User: The target is a rhodanese-related sulfurtransferase from Streptomyces: MPGDPLSFLTAWYTDQCDGDWEHAYGIRIETLDNPGWSVELDLEETALHGATLDRTETAESAESAERDSWIQAWSDGSVFHLRCGPADLGAAVERFRDFAALHGREGRPS

The starting nanobody, numbered sequentially along its chain, is: DVQLVESGGGLVQAGGSLRLSCAASGFELSEYFLYWGRQAPGKGREWVSGISPSGLIIAYASSVKGRFTISRDNAKNTLYLQMNNLKPEDTALYYCARAETAPGKIGQPLYWGQGTQVTVSS

The predicted pose of the binder on its target:
């Protein structure tokens, strides 16, 4: 997997594009007025469909005490969600990268 | 040199608990995906649990979810597997593995330890 978050995100998106998926699903990135970022990645009809991640974090960002740097990530199996501080987008995308690696077949020994 | 050394295995009655340790040398645990796997006699290798380089993403095989907990201590460069409510079916050689994070190889194990035997009697 590329180490650069943007390169990873681009490659993952391209891998899902088969002529049909990208017409119904996709990735949404928008800003928050907190401030920060919100990212949603559709997992439907991908190898990650059904993979969940609990929102409960032990990391410092889960307490929202540090408004400048915080990351939240979770999945209900259909959509992977990221929310983060203004400077945290790259690190937030790394959470999705690691999620995809552990829940994809390539992330498991056979 | 990269080394992974498992310990903490043994004989335990069904319903019991064990904590396995995997001491790593030659690399920093925080830079790699790490796995626990197991192999029962006469069977193929089975993936048990994994943890991401940040430690924030963790996954378990369905057969152990709710009973086993993966963790690590970066200061001691040691990976752990807490195994509770053990069953005879958990009897196996348990090993830890370091996965490669290079593009196209993420999640593939590169190095394995020698393993530690866990035997669960009924």
């Amino acid at each position: 997997m590329p180490g650069d978050p943007l390169s990873f995100l681009t490659a993952w998106y391209t891998d899902q594009c088969d002529g049909d998926w990208e017409h119904a699903y996709g990735i949404r990135i928008e800003t928050l007025d907190n401030p920060g970022w919100s990212v949603e990645l559709d997992l439907e009809e991908t190898a990650l469909h059904g993979a969940t991640l609990d929102r409960t974090e032990t990391a410092e960002s889960a307490e929202s005490a540090e408004r400048d740097s915080w990351i939240q990530a979770w999945s209900d199996g259909s959509v992977f969600h990221l929310r983060c501080g203004p400077a945290d987008l790259g690190a937030a995308v790394e959470r999705f990268r690691d999620f995809a690696a552990l829940h994809g077949r390539e992330g498991r020994p056979s | 040199d990269v080394q992974l050394v498992e310990s903490g295995g043994g004989l335990v009655q069904a319903g019991g608990s064990l904590r396995l340790s995997c001491a790593a040398s030659g690399f920093e645990l925080s830079e790699y995906f790490l796995y626990w796997g197991r192999q029962a006699p006469g069977k193929g290798r089975e993936w048990v649990s994994g943890i991401s380089p940040s430690g924030l993403i963790i996954a378990y095989a369905s057969s152990v979810k709710g009973r086993f907990t993966i963790s690590r201590d970066n200061a001691k460069n040691t990976l752990y597997l807490q195994m509770n409510n053990l069953k005879p079916e958990d009897t196996a050689l348990y090993y830890c593995a370091r996965a490669e994070t290079a593009p196209g190889k993420i999640g593939q194990p590169l190095y394995w330890g020698q393993g530690t035997q866990v035997t669960v009697s009924s």

Every structure and effect on binding here comes from computational prediction, not measurement.

Binder Ile51 in CDR2 grazes target Leu102, and Pro103 in CDR3 rests on target Met1. If the nanobody acquires I51R+P103N, which way does binding move?

Expert: Downward, the prediction says, so the starting design stays. The variant has no reliable placement on the target, leaving neither substitution individually to blame.

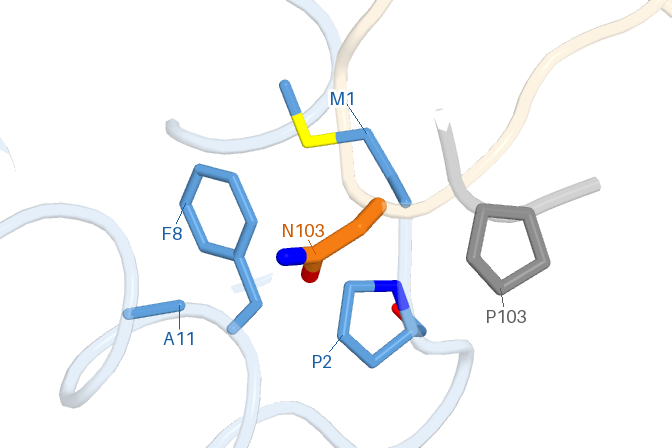
P103N is overlaid on the earlier pose, with the old side chain gray, the new one orange, and target Met1, Pro2, Phe8 and Ala11 blue. In every panel, a dashed line is a polar contact in that particular model; the text counts only contacts that most of the models share.

User: In CDR2, Ser54 brushes target Asp98 and Leu56 lies against target Arg95. Might S54G+L56T bind more poorly?

Expert: Yes, poorer binding is expected, and the pair is dropped. No dependable arrangement emerges. Threonine may cover less of the arginine's long side chain, or glycine may loosen the loop.

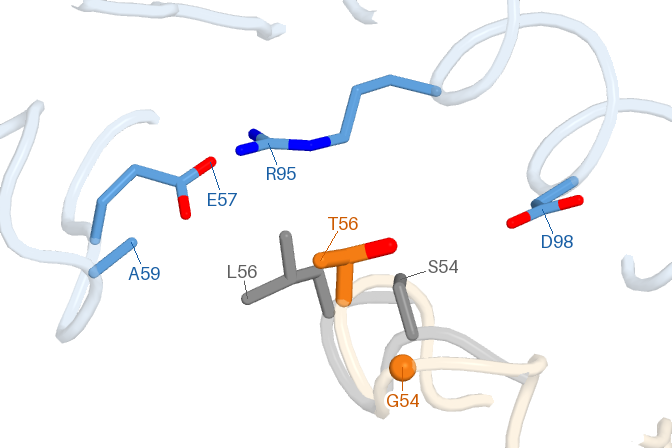
S54G+L56T is overlaid on the earlier pose near target Arg95 and Asp98.

User: Beside binder Leu56 and its partner, target Arg95, Ile57 nestles among target Leu53, Asp98, Phe99 and Leu102. Does binding survive L56Q+I57V intact?

Expert: Yes, predicted binding is about the same, and the starting design stays. Gln56 keeps the contact with target Arg95 and adds a hydrogen bond. Val57 trades target Leu53 for Arg95 while retaining its other partners, so the patch probably remains adequately covered.

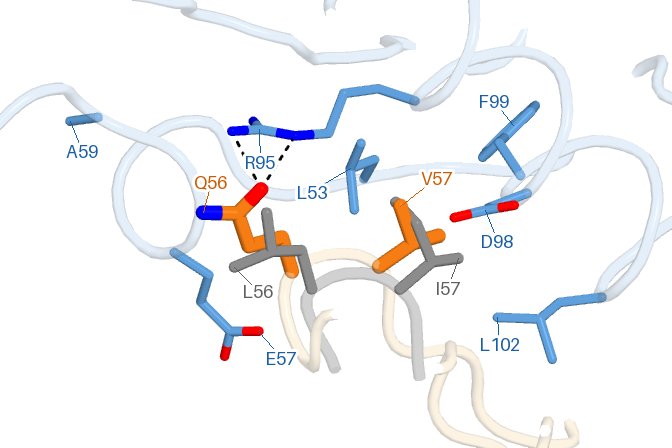
L56Q+I57V is shown with target Leu53, Arg95, Asp98, Phe99 and Leu102.

User: Tyr35 in CDR1 skims target Leu102 and Arg108, binder Ser54 skims target Asp98, and Gln108 in CDR3 has no stable partner. Predict how Y35F+S54A+Q108N shifts affinity.

Expert: Downward; computed affinity drops, and the variant is set aside. Its placement is uncertain. Removing two hydroxyls could cost polar interactions, but the substitutions cannot be separated.

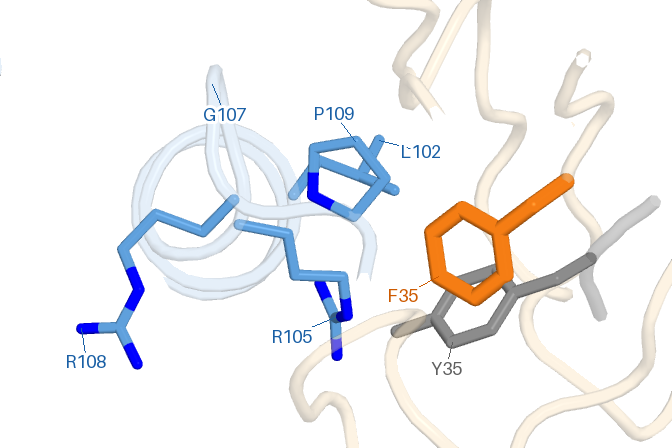
Y35F is shown with target Leu102, Arg105 and Arg108.

User: Ile106 in CDR3 sits against target Ala101. Were the binder to carry I106L, how would it fare?

Expert: It is predicted to bind better and becomes the best design so far. Leu106 touches target Arg97 as well as Ala101, and the backbone of binder Gly107 gains a hydrogen bond to target Arg105. Leucine branches farther from the backbone, which may fit this helix surface better.

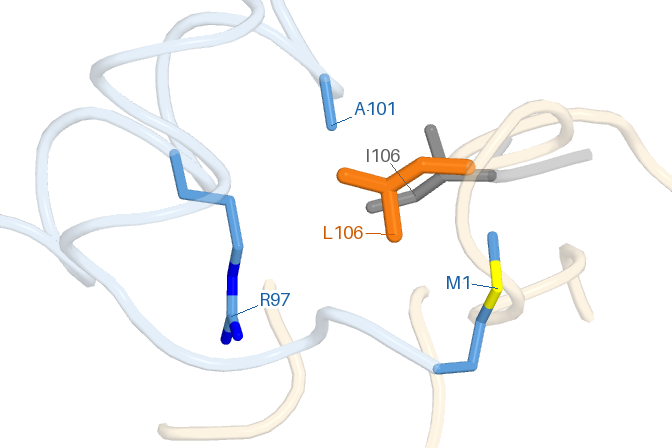
I106L is shown with target Met1, Arg97 and Ala101.

User: Ile58 in CDR2 lightly touches target Leu102 and His103. With I58T, which way would binding move?

Expert: Probably nowhere; the prediction stays flat, and Ile58 remains. Threonine makes the same faint contacts, although binder Tyr35 eases off target Leu102. Position 58 seems to depend little on hydrophobic bulk.

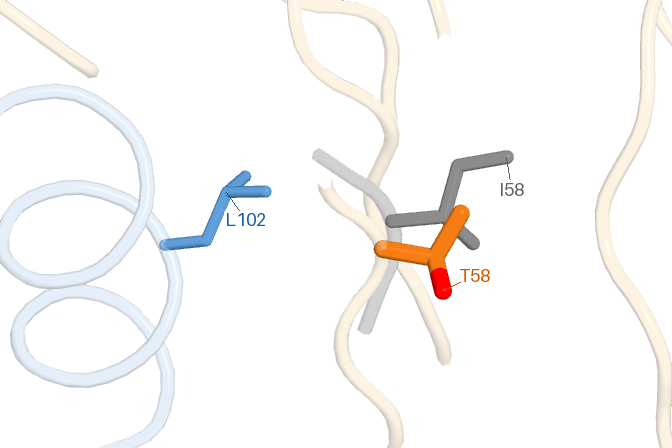
I58T is shown beside target Leu102.

User: In CDR1, Glu31 has no lasting contact, while Phe33 covers target Asp98, Ala101 and Leu102. Binder Leu56 meets target Arg95. Might E31D+F33L+L56I bind more poorly?

Expert: No; better binding is predicted, and all three carry forward. Asp31 stays free, Leu33 keeps target Asp98 and Leu102, and Ile56 spans target Arg95 and the strand residues Thr56 and Thr58. The binder shifts, bringing CDR3 against target Phe8, Ala11 and Arg97. A smaller residue at 33 and different branching at 56 may permit this seating, though neither is tested alone.

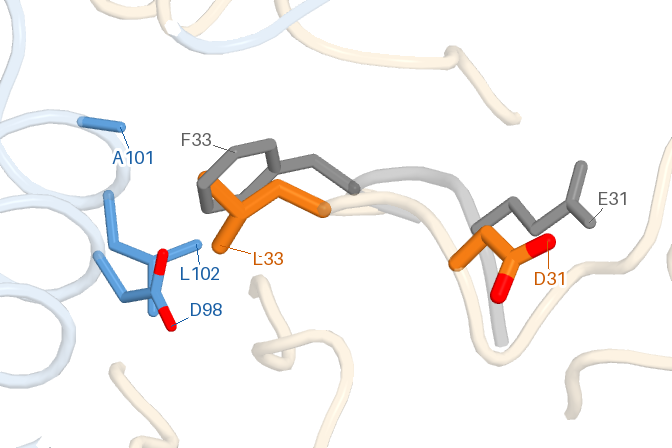
E31D+F33L is shown with target Asp98, Ala101 and Leu102.

User: Leu34 in CDR1 just reaches target Leu102. Does binding survive L34M intact?

Expert: Yes, modelled binding holds level, and Leu34 stays. Methionine makes the same marginal contact, probably because this side chain points mainly into the nanobody's core.

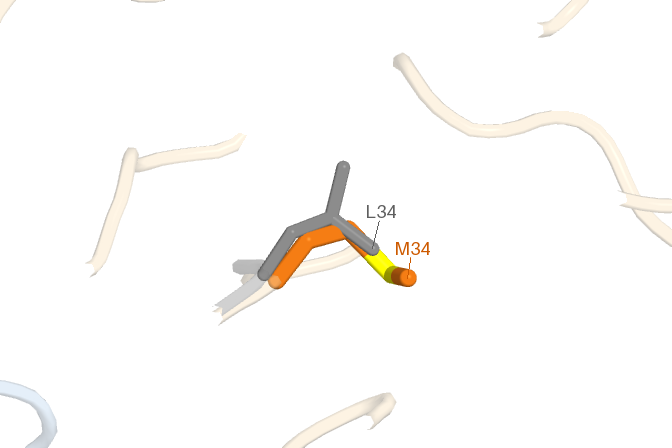
L34M is shown with no target residue close enough to draw.

User: Leu29 in CDR1 and Ala102 and Lys105 in CDR3 all lack steady target contacts. Predict how L29F+A102S+K105G shifts affinity.

Expert: Upward; predicted affinity rises, making this the best design so far. Phe29 and Ser102 remain unengaged, while Gly105 brushes target Ala100 and Ala101. The binder resettles: its Thr101 moves from target Arg97 to Ala101, its Arg45 meets target Ser110, and its Leu106 leaves target Phe8 and Ala100. Glycine may let the loop approach the helix, but the gain belongs to the trio.

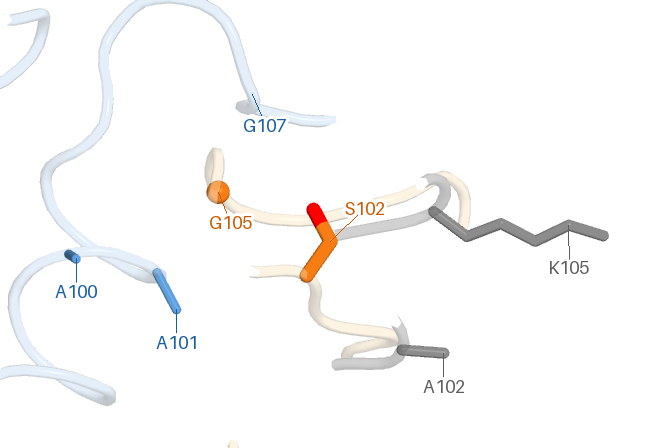
A102S+K105G is shown near target Ala100 and Ala101, with the old binder overlaid on the new pose.

User: Binder Gln108 now grazes target Pro109 and Ser110. How would Q108V fare against the best design so far?

Expert: Worse, by prediction, so it is not kept here. Valine finds no steady partner, and the binder shifts, losing contacts with target Ala101, Pro109 and Ser110. The longer, polar glutamine may help support this arrangement against the target's tail.

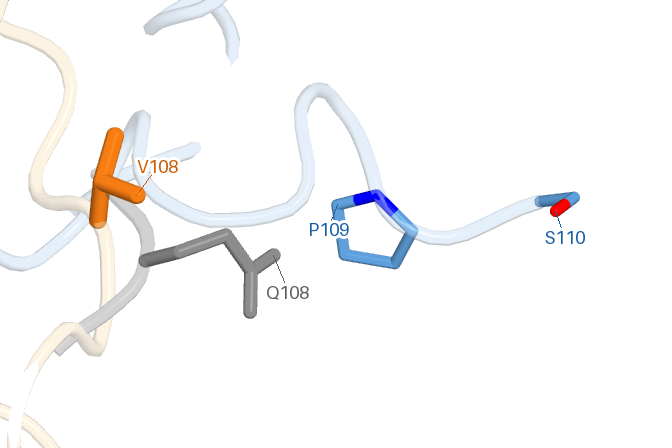
Q108V is shown with target Pro109 and Ser110.

User: Binder Pro53 skims target Asp98, binder Gly104 has no stable contact, and Gln108 borders that tail. With P53S+G104D+Q108V, where would binding move?

Expert: Downward in the prediction, and none is retained. No new residue holds a steady contact. Binder Trp47 gains target Glu106 as the complex shifts, but contacts with target Phe8, Ala101 and Ser110 are lost. Q108V could account for the decline, though replacing proline and glycine may also reshape the loops.

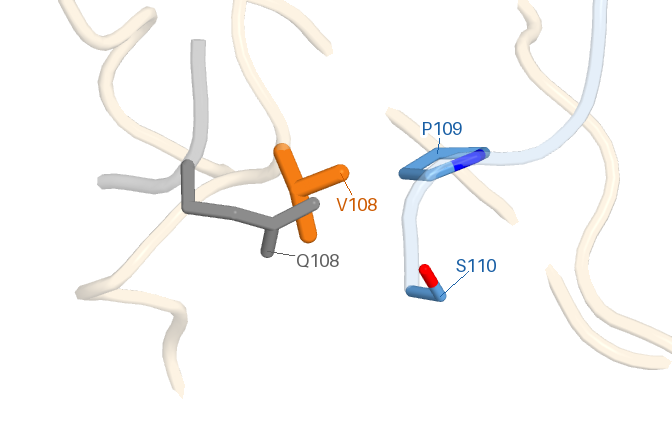
This variant's Q108V is shown near target Pro109 and Ser110.

User: Binder Ile56 touches target Thr56, Thr58 and Arg95. Binder Leu106 meets target Ala101 through packing and a backbone hydrogen bond, and Gln108 skims the tail. Might I56Y+L106F+Q108I bind more poorly?

Expert: Yes, weaker binding is expected, and the variant is dropped. Tyr56 loses target Thr56, Phe106 leaves target Ala101 for Arg105, and Ile108 has no steady partner. The binder shifts, perhaps because the rings fit poorly, though losing Gln108 may also matter.

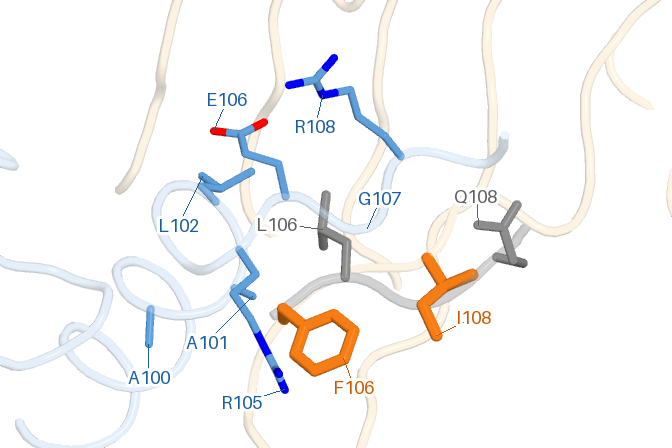
L106F+Q108I is shown with target Ala101, Leu102, Arg105 and Glu106.

User: Ser52 in CDR2 rests against target Asp98. Does binding survive S52M intact?

Expert: No, predicted binding weakens sharply, so serine stays. No credible bound arrangement appears. Methionine is probably too long for this spot, and it offers no hydroxyl to the nearby carboxylate.

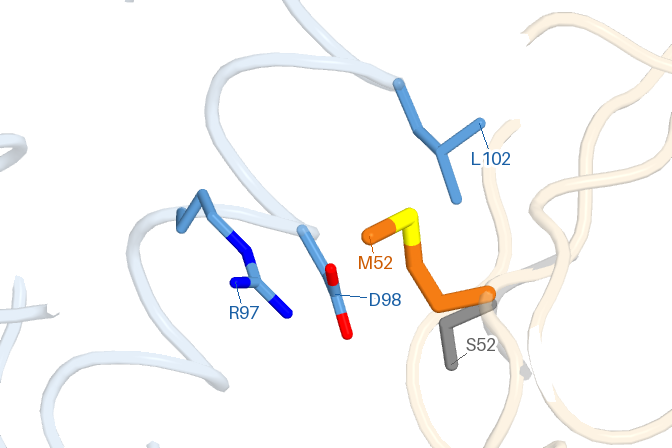
S52M is overlaid on the earlier pose near target Arg97, Asp98 and Leu102.

User: Binder Ile58 still grazes target Leu102 and His103. Predict how I58T shifts affinity in the present design.

Expert: In neither direction; computed affinity is about unchanged, and Ile58 stays. The backbone of Thr58 hydrogen-bonds to target His103, while CDR3 loses contacts with target Ala101 and Phe8. These effects may cancel.

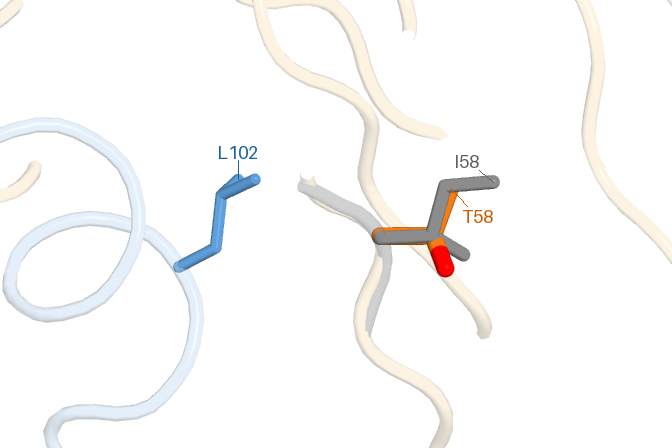
I58T is shown next to target Leu102.

User: Binder Thr101 lies on target Ala101, and binder Gln108 brushes target Pro109 and Ser110. How would T101V+Q108V fare?

Expert: Better, according to the prediction, and it becomes the best design so far. Val101 keeps target Ala101, and Val108 grazes target Glu106. The binder gives up contacts with target Pro109 and Ser110. Its Tyr35 now lies against target Leu102, and both Tyr35 and the backbone of Gly105 hydrogen-bond to the backbone of target Ala101.

Since Q108V alone is unfavorable, T101V seems to make the difference, alone or in partnership. Replacing a hydroxyl with a methyl group plausibly suits the nonpolar alanine opposite.

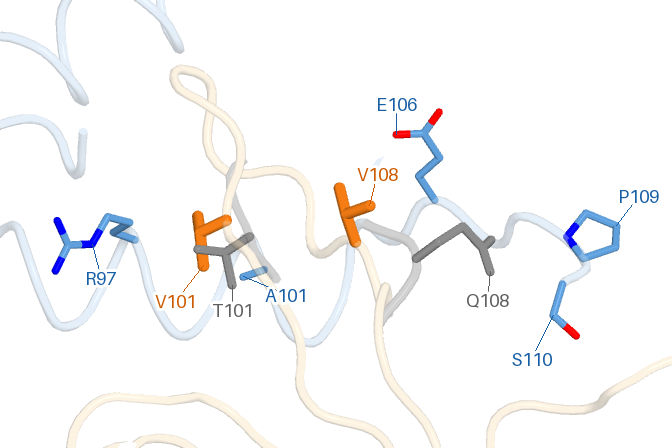
T101V+Q108V is shown with target Ala101, Glu106, Pro109 and Ser110.

User: Binder Ser54 now has no steady partner, and binder Gly104 skims target Phe8, Ala11, Trp12 and Asp15. Binder Gly107 forms backbone hydrogen bonds with target Gly104 and Glu106. With S54N+G104D+G107K, where would binding move?

Expert: Steeply downward in the prediction, so none is kept. Asn54 brushes target Arg95, Asp104 is unengaged, and Lys107 forms a salt bridge with target Glu106. The binder shifts and loses its hydrogen bonds to target Ala101, a cost the new charge pair apparently cannot repay.

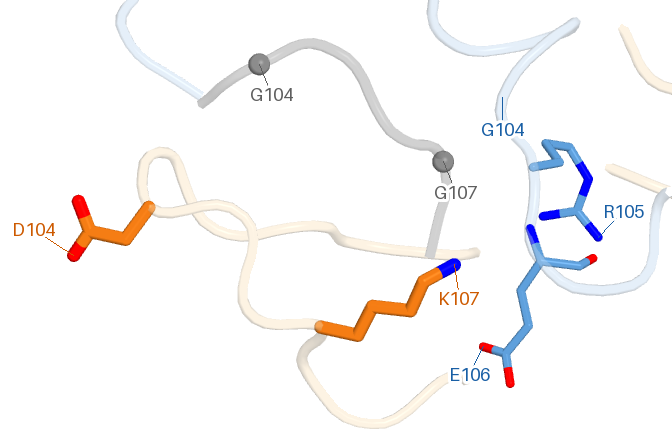
G104D+G107K is shown near target Gly104, Arg105 and Glu106, with the old binder overlaid on the new pose.

User: Might G104D alone, replacing the glycine beside target Trp12 and Asp15, bind more poorly?

Expert: Yes, far poorer binding is expected, and glycine stays. Asp104 holds no steady contact, binder Val101 loses target Ala101, and binder Leu106 loses target Arg105. Aspartate may be repelled by target Asp15 or strain a turn that needs glycine. It could explain much of the previous variant's drop.

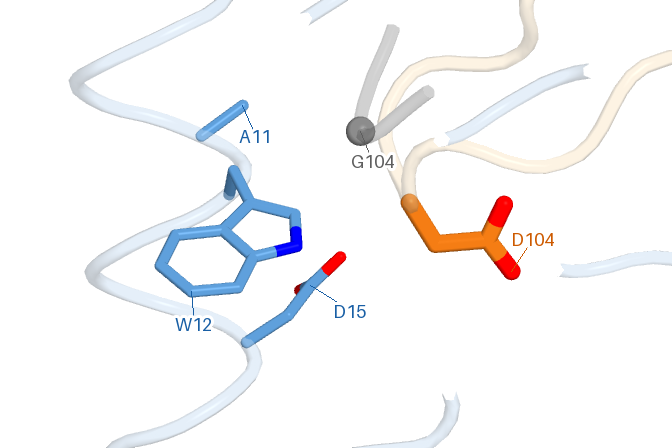
G104D is shown with target Ala11, Trp12 and Asp15.

User: Binder Ser54 is free, Ile58 skims target Leu102, and Gly107 pairs with the backbone of target Gly104 and Glu106. Does binding survive S54N+I58T+G107K intact?

Expert: No, modelled binding weakens, and the variant is dropped. Asn54 only brushes target Arg95, Thr58 target Leu102 and His103, and Lys107 target Glu106. Contacts form with the target's tail, but the backbone bonds from binder positions 105 and 107 disappear. With I58T neutral in earlier designs, lysine disturbing that pairing is a plausible cause, though S54N may contribute.

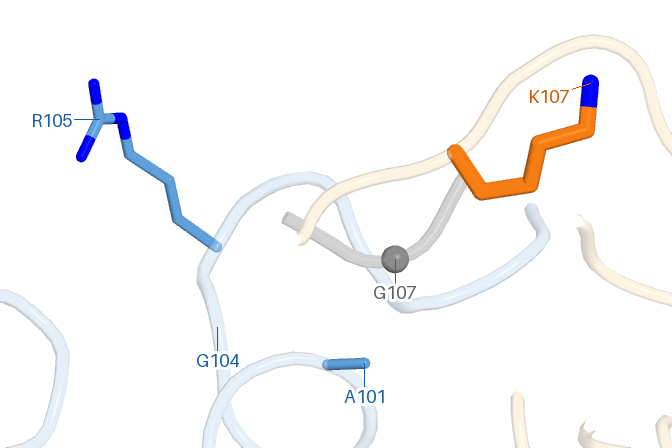
G107K is shown with target Ala101, Gly104 and Arg105.

User: Which design is best overall?

Expert: The one carrying L29F+E31D+F33L+L56I+T101V+A102S+K105G+I106L+Q108V. It is predicted to bind far better than the start, with moderate confidence in its interface. Its sequence is: DVQLVESGGGLVQAGGSLRLSCAASGFEFSDYLLYWGRQAPGKGREWVSGISPSGIIIAYASSVKGRFTISRDNAKNTLYLQMNNLKPEDTALYYCARAEVSPGGLGVPLYWGQGTQVTVSS

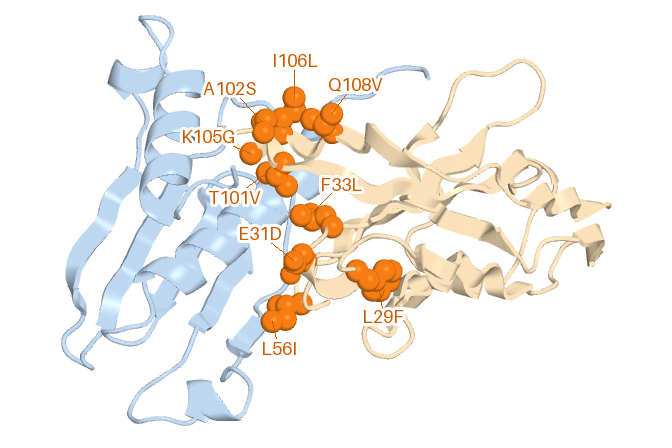
The final complex shows the target in pale blue, the binder in pale orange, and side chains that differ from the start as orange spheres.

User: What does this target want from a binder?

Expert: The predictions favor aliphatic side chains along the target helix from Arg95 to His103. Binder Leu33, Ile57 and Val101 cover the patch around target Ala101 and Leu102, while binder Ile56 bridges target Arg95 and Thr58. Binder position 52 appears to need a small residue such as serine against target Asp98, and binder Tyr35 supplies both a ring for packing and a hydroxyl for hydrogen bonding.

In CDR3, they favor Leu106 lying along target Gly104 to Glu106, flanked by binder Gly105 and Gly107, whose backbones pair with the target's. They argue most clearly against methionine at binder position 52 and aspartate at 104. Aromatic rings at 56 and 106 and lysine at 107 are also suspect, though seen only in combinations. Valine at 108 is favored only alongside Val101, so those positions are best judged together.